Mutating a minibinder against an RNA pyrophosphohydrolase

The binder covers a surface of RNA pyrophosphohydrolase from Candidatus Falkowbacteria made of a lysine-rich helical stretch, nearby strands, and loops bearing arginines and aromatic rings. All structures and outcomes here are computed, and none comes from a measurement.

Target sequence: MPNKYRPNVIAVITQNDKFLIQHNPRFNHWQFPQGGVDQGETPEQAVVREASEELGVEPQFLTVKEKLPEQYRYDWPKKILKLKYYEAEGYIGQEQTIFILTFSGTDNDFHLDQSDELEADDFKWVTKDELKKYIHTQRHGSLEIILKYIE

Starting binder, 70 residues in three helices: MKKYSSEEVDKLLDEALELVAELDNREESEDTKKKIKKLIKFLEDLYPQADDENKNFIEEVIFYLRKKLK

Structure prediction before any mutation:
């Protein structure tokens, strides 16, 4: 079975020289919005949809400005292939495509309580220098790439 | 939850994965959904004790289990 990475996207949303991070209540982490790419969807469409769904924000407030030239890959332990889905698809990890987006609204346009599964329960606008302080070390692989391309 | 060594966390994850694989073979039922929810809770409670690699693994297994609840 050839090694295969499930497509994922990361939304680096900026406004006024700050970057949006969200708190994941399930794992008690600060992170960028992220999620999978659905069948029939481009990565650009996916990143707007995921950010819109997780933050409860209308898509017209989000504009994709840039796709970063580097992607981040990571593997899961191979025992995940014991599960039918992963064995059938051959997925051994995720490949994350990273986008810079601008936000044209205000904080009042976020509605975190509208998700059935509550992907985020808080958000914060932080400077570039604050990102390593808040983003959990588990996310630092993609963060190190992001830090190369933002000001 | 009790504190576990890294070896104990690895063993608990191996055991959890065997349970998830067993649930793959079951038809959808309220009893199966109850077992899935209990397993998700166990994994959430174990998560803070896992290293970063196993945190990524736990997140993915929980993602998989949540899809089965739908």
């Amino acid at each position: 079975m050839p090694n295969k990475y499930r497509p994922n996207v990361i939304a680096v949303i900026t406004q006024n020289d700050k970057f949006l991070i969200q708190h994941n209540p399930r794992f008690n982490h600060w992170q960028f919005p992220q999620g999978g790419v659905d069948q029939g969807e481009t990565p650009e469409q996916a990143v707007v949809r995921e950010a819109s769904e997780e933050l409860g924000v209308e898509p017209q407030f989000l504009t994709v400005k840039e796709k970063l030239p580097e992607q981040y890959r990571y593997d899961w332990p191979k025992k995940i292939l014991k599960l039918k889905y992963y064995e059938a698809e051959g997925y051994i990890g995720q490949e994350q495509t990273i986008f810079i987006l601008t936000f044209s609204g205000t904080d009042n346009d976020f509605h975190l309580d509208q998700s059935d599964e509550l992907e985020a329960d808080d958000f914060k606008w932080v400077t570039k220098d604050e990102l390593k302080k808040y983003i959990h070390t588990q996310r630092h692989g993609s963060l190190e790439i992001i830090l190369k391309y933002i000001e | 939850m009790k504190k576990y060594s890294s070896e104990e966390v690895d063993k608990l994850l191996d055991e959890a994965l065997e349970l998830v694989a067993e649930l793959d073979n079951r038809e959808e039922s309220e009893d199966t959904k109850k077992k899935i929810k209990k397993l998700i809770k166990f994994l959430e409670d174990l998560y803070p004790q896992a290293d970063d690699e196993n945190k990524n693994f736990i997140e993915e297994v929980i993602f998989y289990l949540r899809k089965k609840l739908k």

Each mutant of the binder is compared with the parent sequence, meaning the best design so far.

1. What do S6K, A21Y, N56L and F57G do to predicted affinity? They lower it. Phe57 lies against the target's Pro77, Lys79 and Ile80, and glycine leaves that patch nearly bare, a plausible cost. Leu56 keeps contact with target Tyr74 but loses the hydrogen bond to Gln138. Binder positions 6 and 21 make little or no contact.

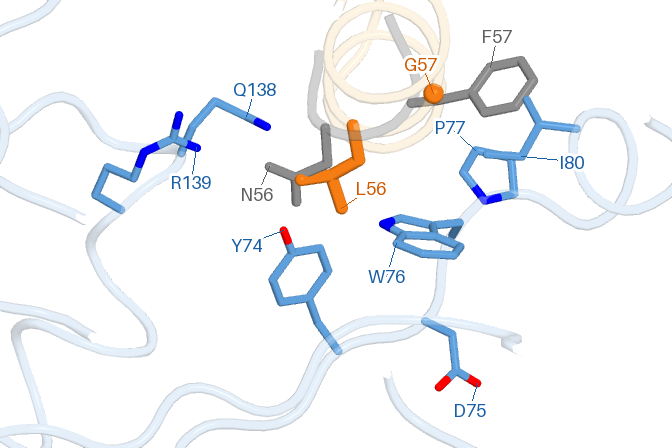
N56L and F57G near target Tyr74, Pro77, Ile80 and Gln138, with old side chains gray, new ones orange and target residues blue. Dashes in these pictures mark polar contacts in a single prediction; a bond that most other predictions lack is treated as absent in the text.

2. If the binder carried Y47H, F57K and R66Q, would predicted binding get stronger? No, it would weaken sharply, and the complex cannot be modelled reliably. In the parent, Tyr47 meets target Phe27 and His29, and Arg66 pairs with target Glu117. Lysine at 57 would put a positive charge beside the target's Lys79, which may be unfavorable.

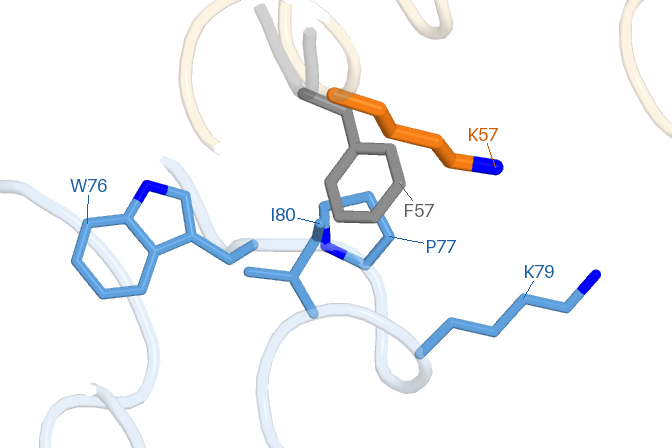
F57K beside target Trp76, Pro77, Lys79 and Ile80.

3. Does the mutant with L17I, V20P, K55Y and N56P bind more tightly in the model? No, binding is far weaker. Prolines enter the first and third helices, where they probably strain the backbone. Pro56 trades target Tyr74 and Gln138 for Pro77, and Ile17 loses target Lys79. Tyr55 keeps the lysine's partners, target His136 and Gln138.

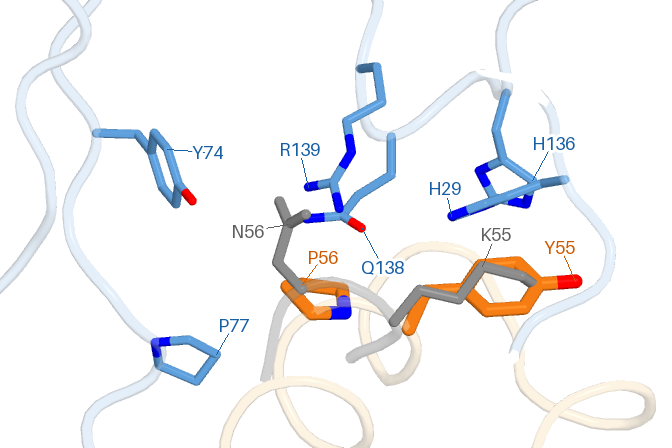
N56P and K55Y near target Tyr74, Pro77, His136 and Gln138.

4. What is the predicted consequence of D14E, N56F, E59S and K70E? Greatly reduced binding, with no dependable placement on the target. Serine cannot replace the salt bridge from Glu59 to target Arg139, and Glu70 would face target Glu117 with a like charge. Phenylalanine also lacks the amide with which Asn56 bonds to target Gln138.

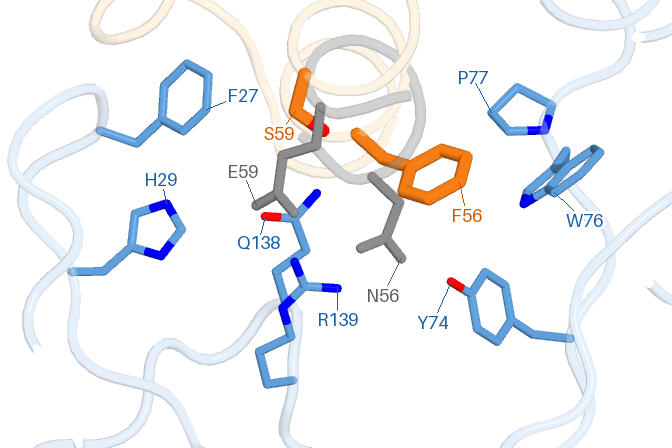
N56F and E59S near target Phe27, Tyr74, Gln138 and Arg139.

5. Would a mutant with D24A, N56K and E59S be expected to beat the parent sequence? Probably not; it would fall far short, and its position on the target is uncertain. Alanine removes the group that bonds Asp24 to the backbone of target Lys84. The other mutations add a positive charge and remove a negative one near target Arg139, likely a poor exchange.

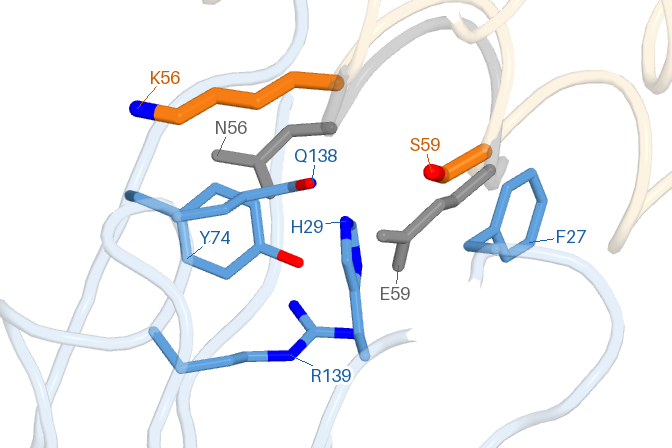
N56K and E59S near target Tyr74, Gln138 and Arg139.

6. True or false: E59I, E60D and F63Y give weaker predicted binding than the parent sequence. True, much weaker, and no trustworthy complex emerges. Glu60 pairs with target Arg6 and hydrogen-bonds to Tyr86; aspartate keeps the charge but may be too short. Isoleucine cannot make the polar contacts of Glu59, while Tyr63 adds a hydroxyl to the ring that meets target Arg6.

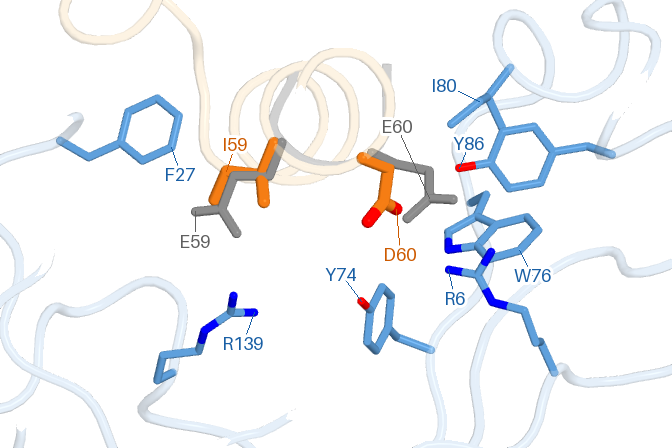
E60D and E59I near target Arg6, Phe27, Tyr86 and Arg139.

7. What do N25E, Y64K and K70Y do to computed affinity? They lower it greatly, despite new salt bridges from Glu25 to target Lys84 and from Lys64 to target Glu89. Lys64 loses the tyrosine's contact with target Leu83 and sits near the positive Arg6, while Tyr70 gives up the bridge to target Glu117. These costs seem to outweigh the gains.

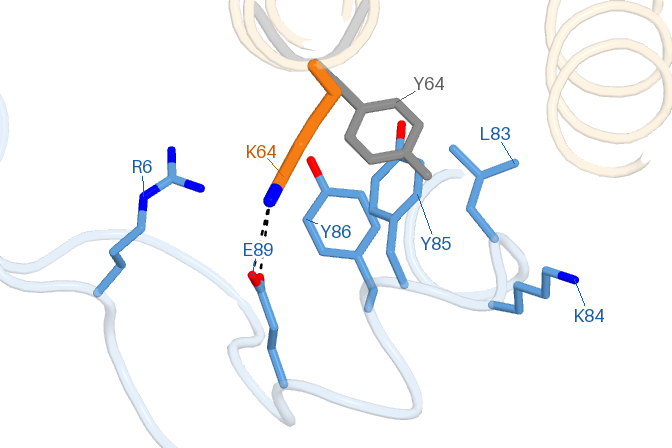
Y64K among target Arg6, Leu83, Tyr85, Tyr86 and Glu89.

8. With L13A, D24E, F57Q and E60Q, would modelled binding get stronger? No, it would weaken greatly, leaving the binding arrangement unresolved. Leu13 only grazes the target, and Glu24 lengthens a side chain bonded to the target's backbone. The glutamines remove both the ring lying on target Pro77 and Ile80 and the charge paired with Arg6, and either loss could matter.

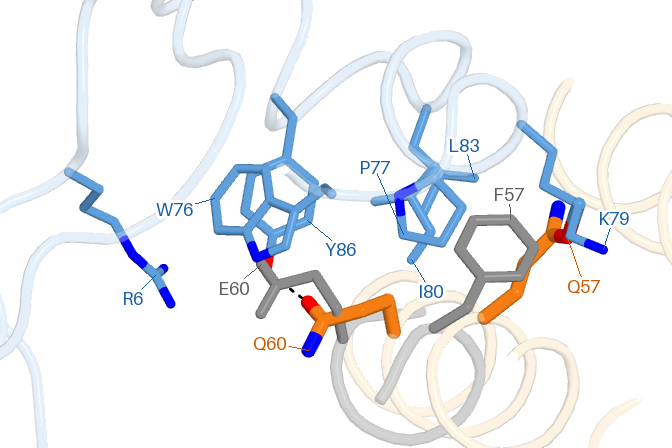
E60Q and F57Q near target Arg6, Pro77, Ile80 and Tyr86.

9. Is the mutant with L17Y, E18D, S29T and K34E predicted to bind more tightly? No, much less tightly. Tyr17 keeps target Lys79 but loses Leu83, a natural nonpolar partner for leucine. The shorter Asp18 no longer bridges to target Lys82. Binder positions 29 and 34 make no lasting contact, so contacts cannot reveal their part.

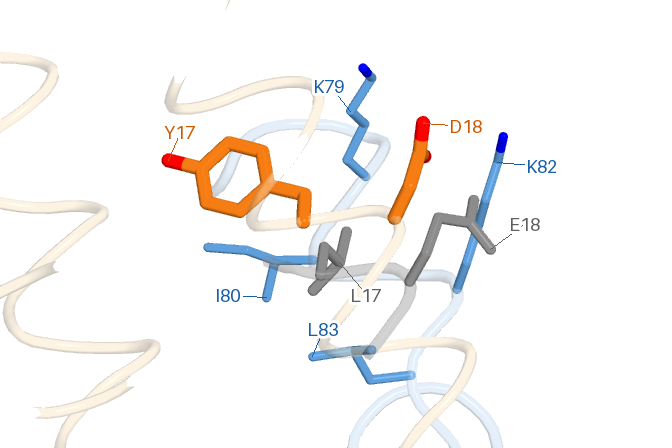
L17Y and E18D beside target Lys79, Lys82 and Leu83.

10. How does predicted binding respond to V20Q, N56Y, E60L and F63W? It is greatly reduced. Gln20 stays on target Leu83, Tyr56 adds target Pro77, and Trp63 adds target Tyr85. However, Leu60 cannot form the salt bridge to target Arg6, and the first helix loses links to target Lys82 and Lys84. The added ring contacts apparently do not compensate.

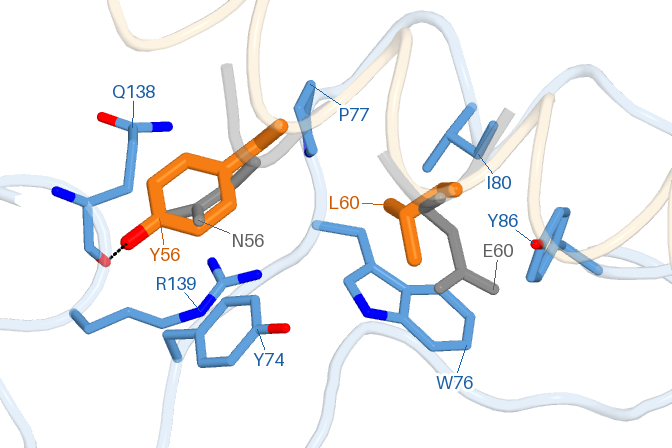
E60L and N56Y near target Tyr74, Trp76, Ile80 and Gln138.

11. If built, would a mutant with D24W, E60F, I62E and R66K be expected to outdo the parent sequence? Probably not; it would trail badly, and the model finds no convincing fit. Bulky rings replace two acids that bond to the target, and a charge replaces Ile62 against target Arg26 and Phe27. Lys66 keeps its positive charge. The effects cannot be separated.

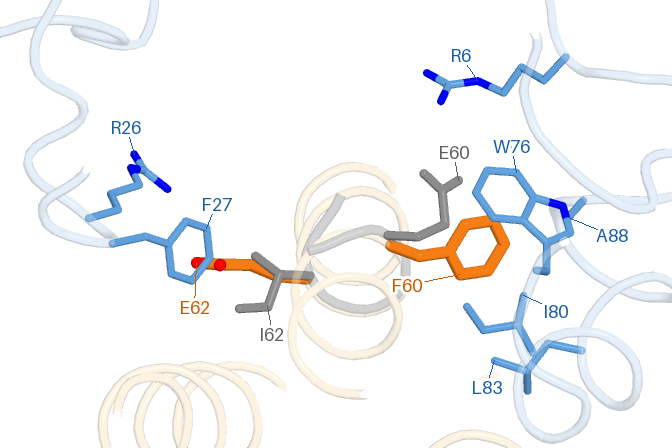
E60F and I62E near target Arg6, Arg26, Phe27 and Trp76.

12. True or false: with E44I, E53Y and F63W, the binder is predicted to bind less tightly. False; it binds more tightly and becomes the parent sequence, carrying all three mutations forward. Tyr53 rests on target Trp76 and Pro77, where glutamate only brushes Pro77. Trp63 spans target Arg6 and Tyr85, and Ile44 stays against target Arg26 without the salt bridge. Broader ring contact may explain the gain; F63W also appears in mutant 10, but here Glu60 is intact.

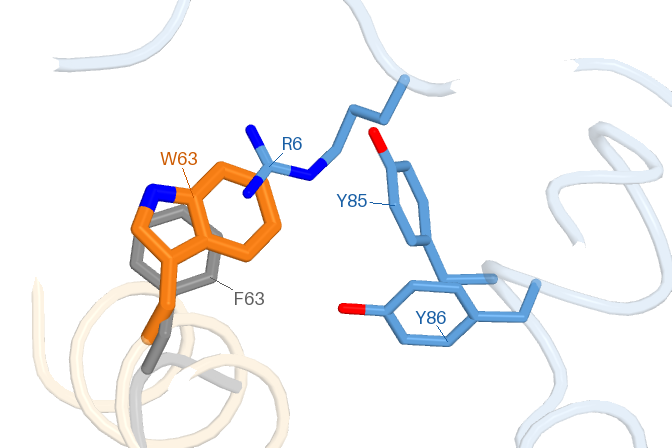
F63W beside target Arg6, Tyr85 and Tyr86.

13. What do L17F, F57Y, E60N and Y64W do to the new parent's predicted affinity? They lower it sharply. Asn60 hydrogen-bonds to target Trp76 but loses Arg6 and Tyr86. Tyr57 keeps only target Pro77, Trp64 loses target Tyr85, and Phe17 exchanges target Lys82 for Ile80. Similar side chains do not seem interchangeable here.

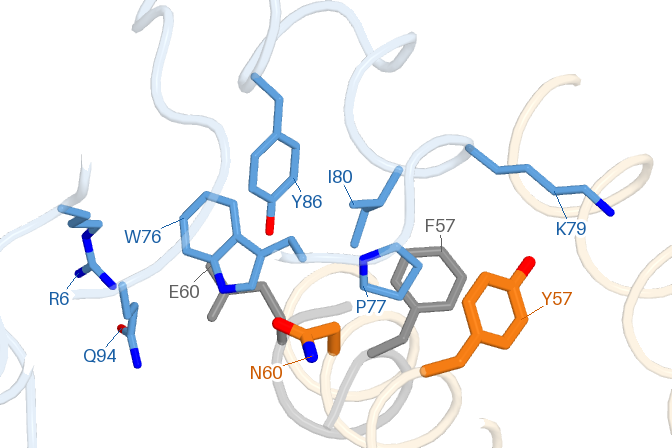
E60N and F57Y near target Arg6, Trp76, Pro77 and Ile80.

14. Would N56W, I62M and Y64I strengthen computed binding? No, it would weaken greatly. Trp56 reaches target Arg139 but drops the hydrogen bond to Gln138, and Met62 keeps target Phe27. Ile64 touches only Tyr86 of the tyrosine's three target partners, and links to target Lys82 and Lys84 disappear. Losing the broad ring at 64 is one likely cost.

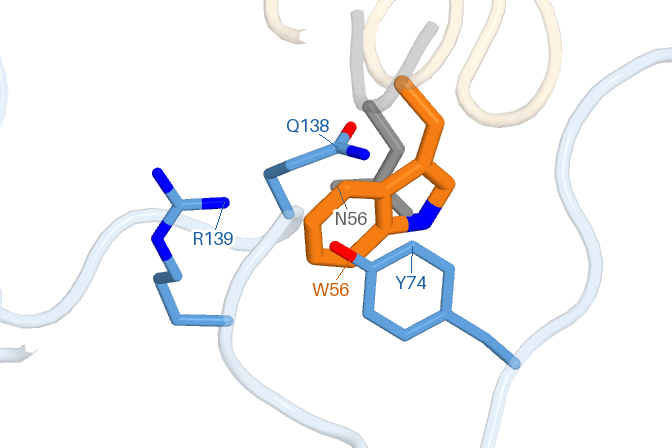
N56W beside target Tyr74, Gln138 and Arg139.

15. Does the mutant with E59R, E60L and K70R bind more tightly in the model? No, binding is much weaker. Arg59 still meets target Phe27 and Gln138 but puts a like charge beside Arg139. Leu60 keeps its nonpolar contacts without the bridge to target Arg6, and Arg70 has no lasting partner. Losing both acids probably hurts on this positive surface.

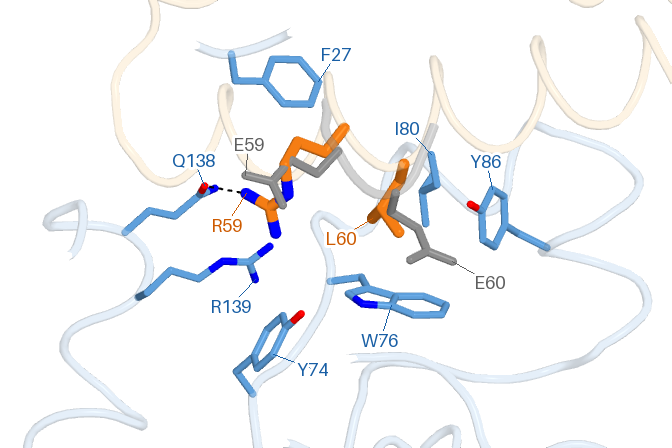
E60L and E59R near target Phe27, Trp76, Tyr86 and Arg139.

16. What is the predicted effect of E28M, Y47H, N56L and R66Q? Enhanced binding, so all four carry forward. Gln66 hydrogen-bonds to target Arg26, relieving a like-charge pairing while giving up the bridge to Glu117. Leu56 lies against target Tyr74, Gln138 and Arg139. His47 keeps target Phe27 but loses His29, and Met28 makes no steady contact. No single mutation can be credited. N56L, Y47H and R66Q also appear in mutants 1 or 2, which suggests that replacing Phe57 contributes to those losses.

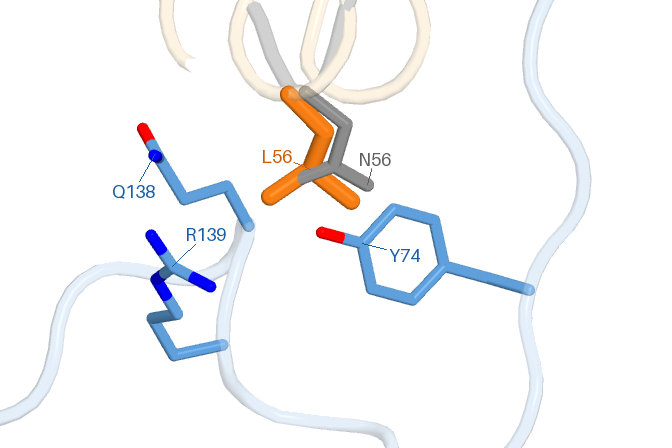
N56L beside target Tyr74, Gln138 and Arg139.

Mutant 16 is the best design overall, with a confidently modelled interface and stronger predicted binding than the start.

Final sequence: MKKYSSEEVDKLLDEALELVAELDNREMSEDTKKKIKKLIKFLIDLHPQADDYNKLFIEEVIWYLQKKLK

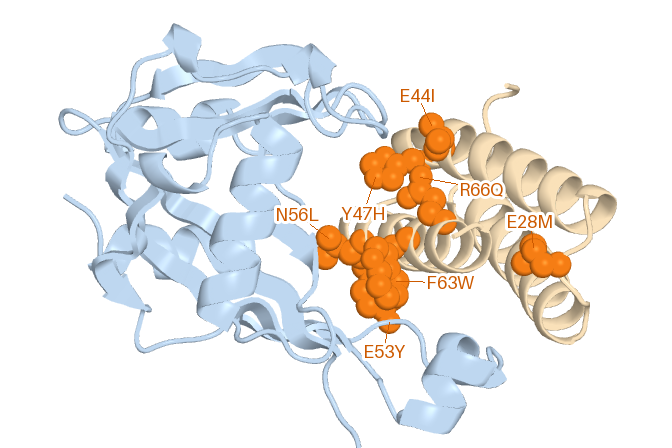
The final complex, with the target pale blue, the binder pale orange and side chains that differ from the start as orange spheres.

What does this target want from a binder? Because the mutations come in groups, the answer is an inference. The predictions favor a third helix with glutamates at 59 and 60, facing target Arg139 and Arg6, and with Phe57 over target Pro77 and Ile80 and Tyr64 across target Leu83, Tyr85 and Tyr86. Every mutant that changes one of these four fares worse. On the first helix, they favor Leu17 and Val20 against target Leu83, and acids at 14, 18 and 24 along the target's lysines.

Around that core, the favored combination has rings at 53 and 63, nonpolar Ile44 and Leu56, His47 on target Phe27, and a neutral hydrogen-bonding side chain at 66 beside target Arg26. The predictions argue against helix prolines, new positive charges near the target's arginines and lysines, and shortening or neutralizing the central acids.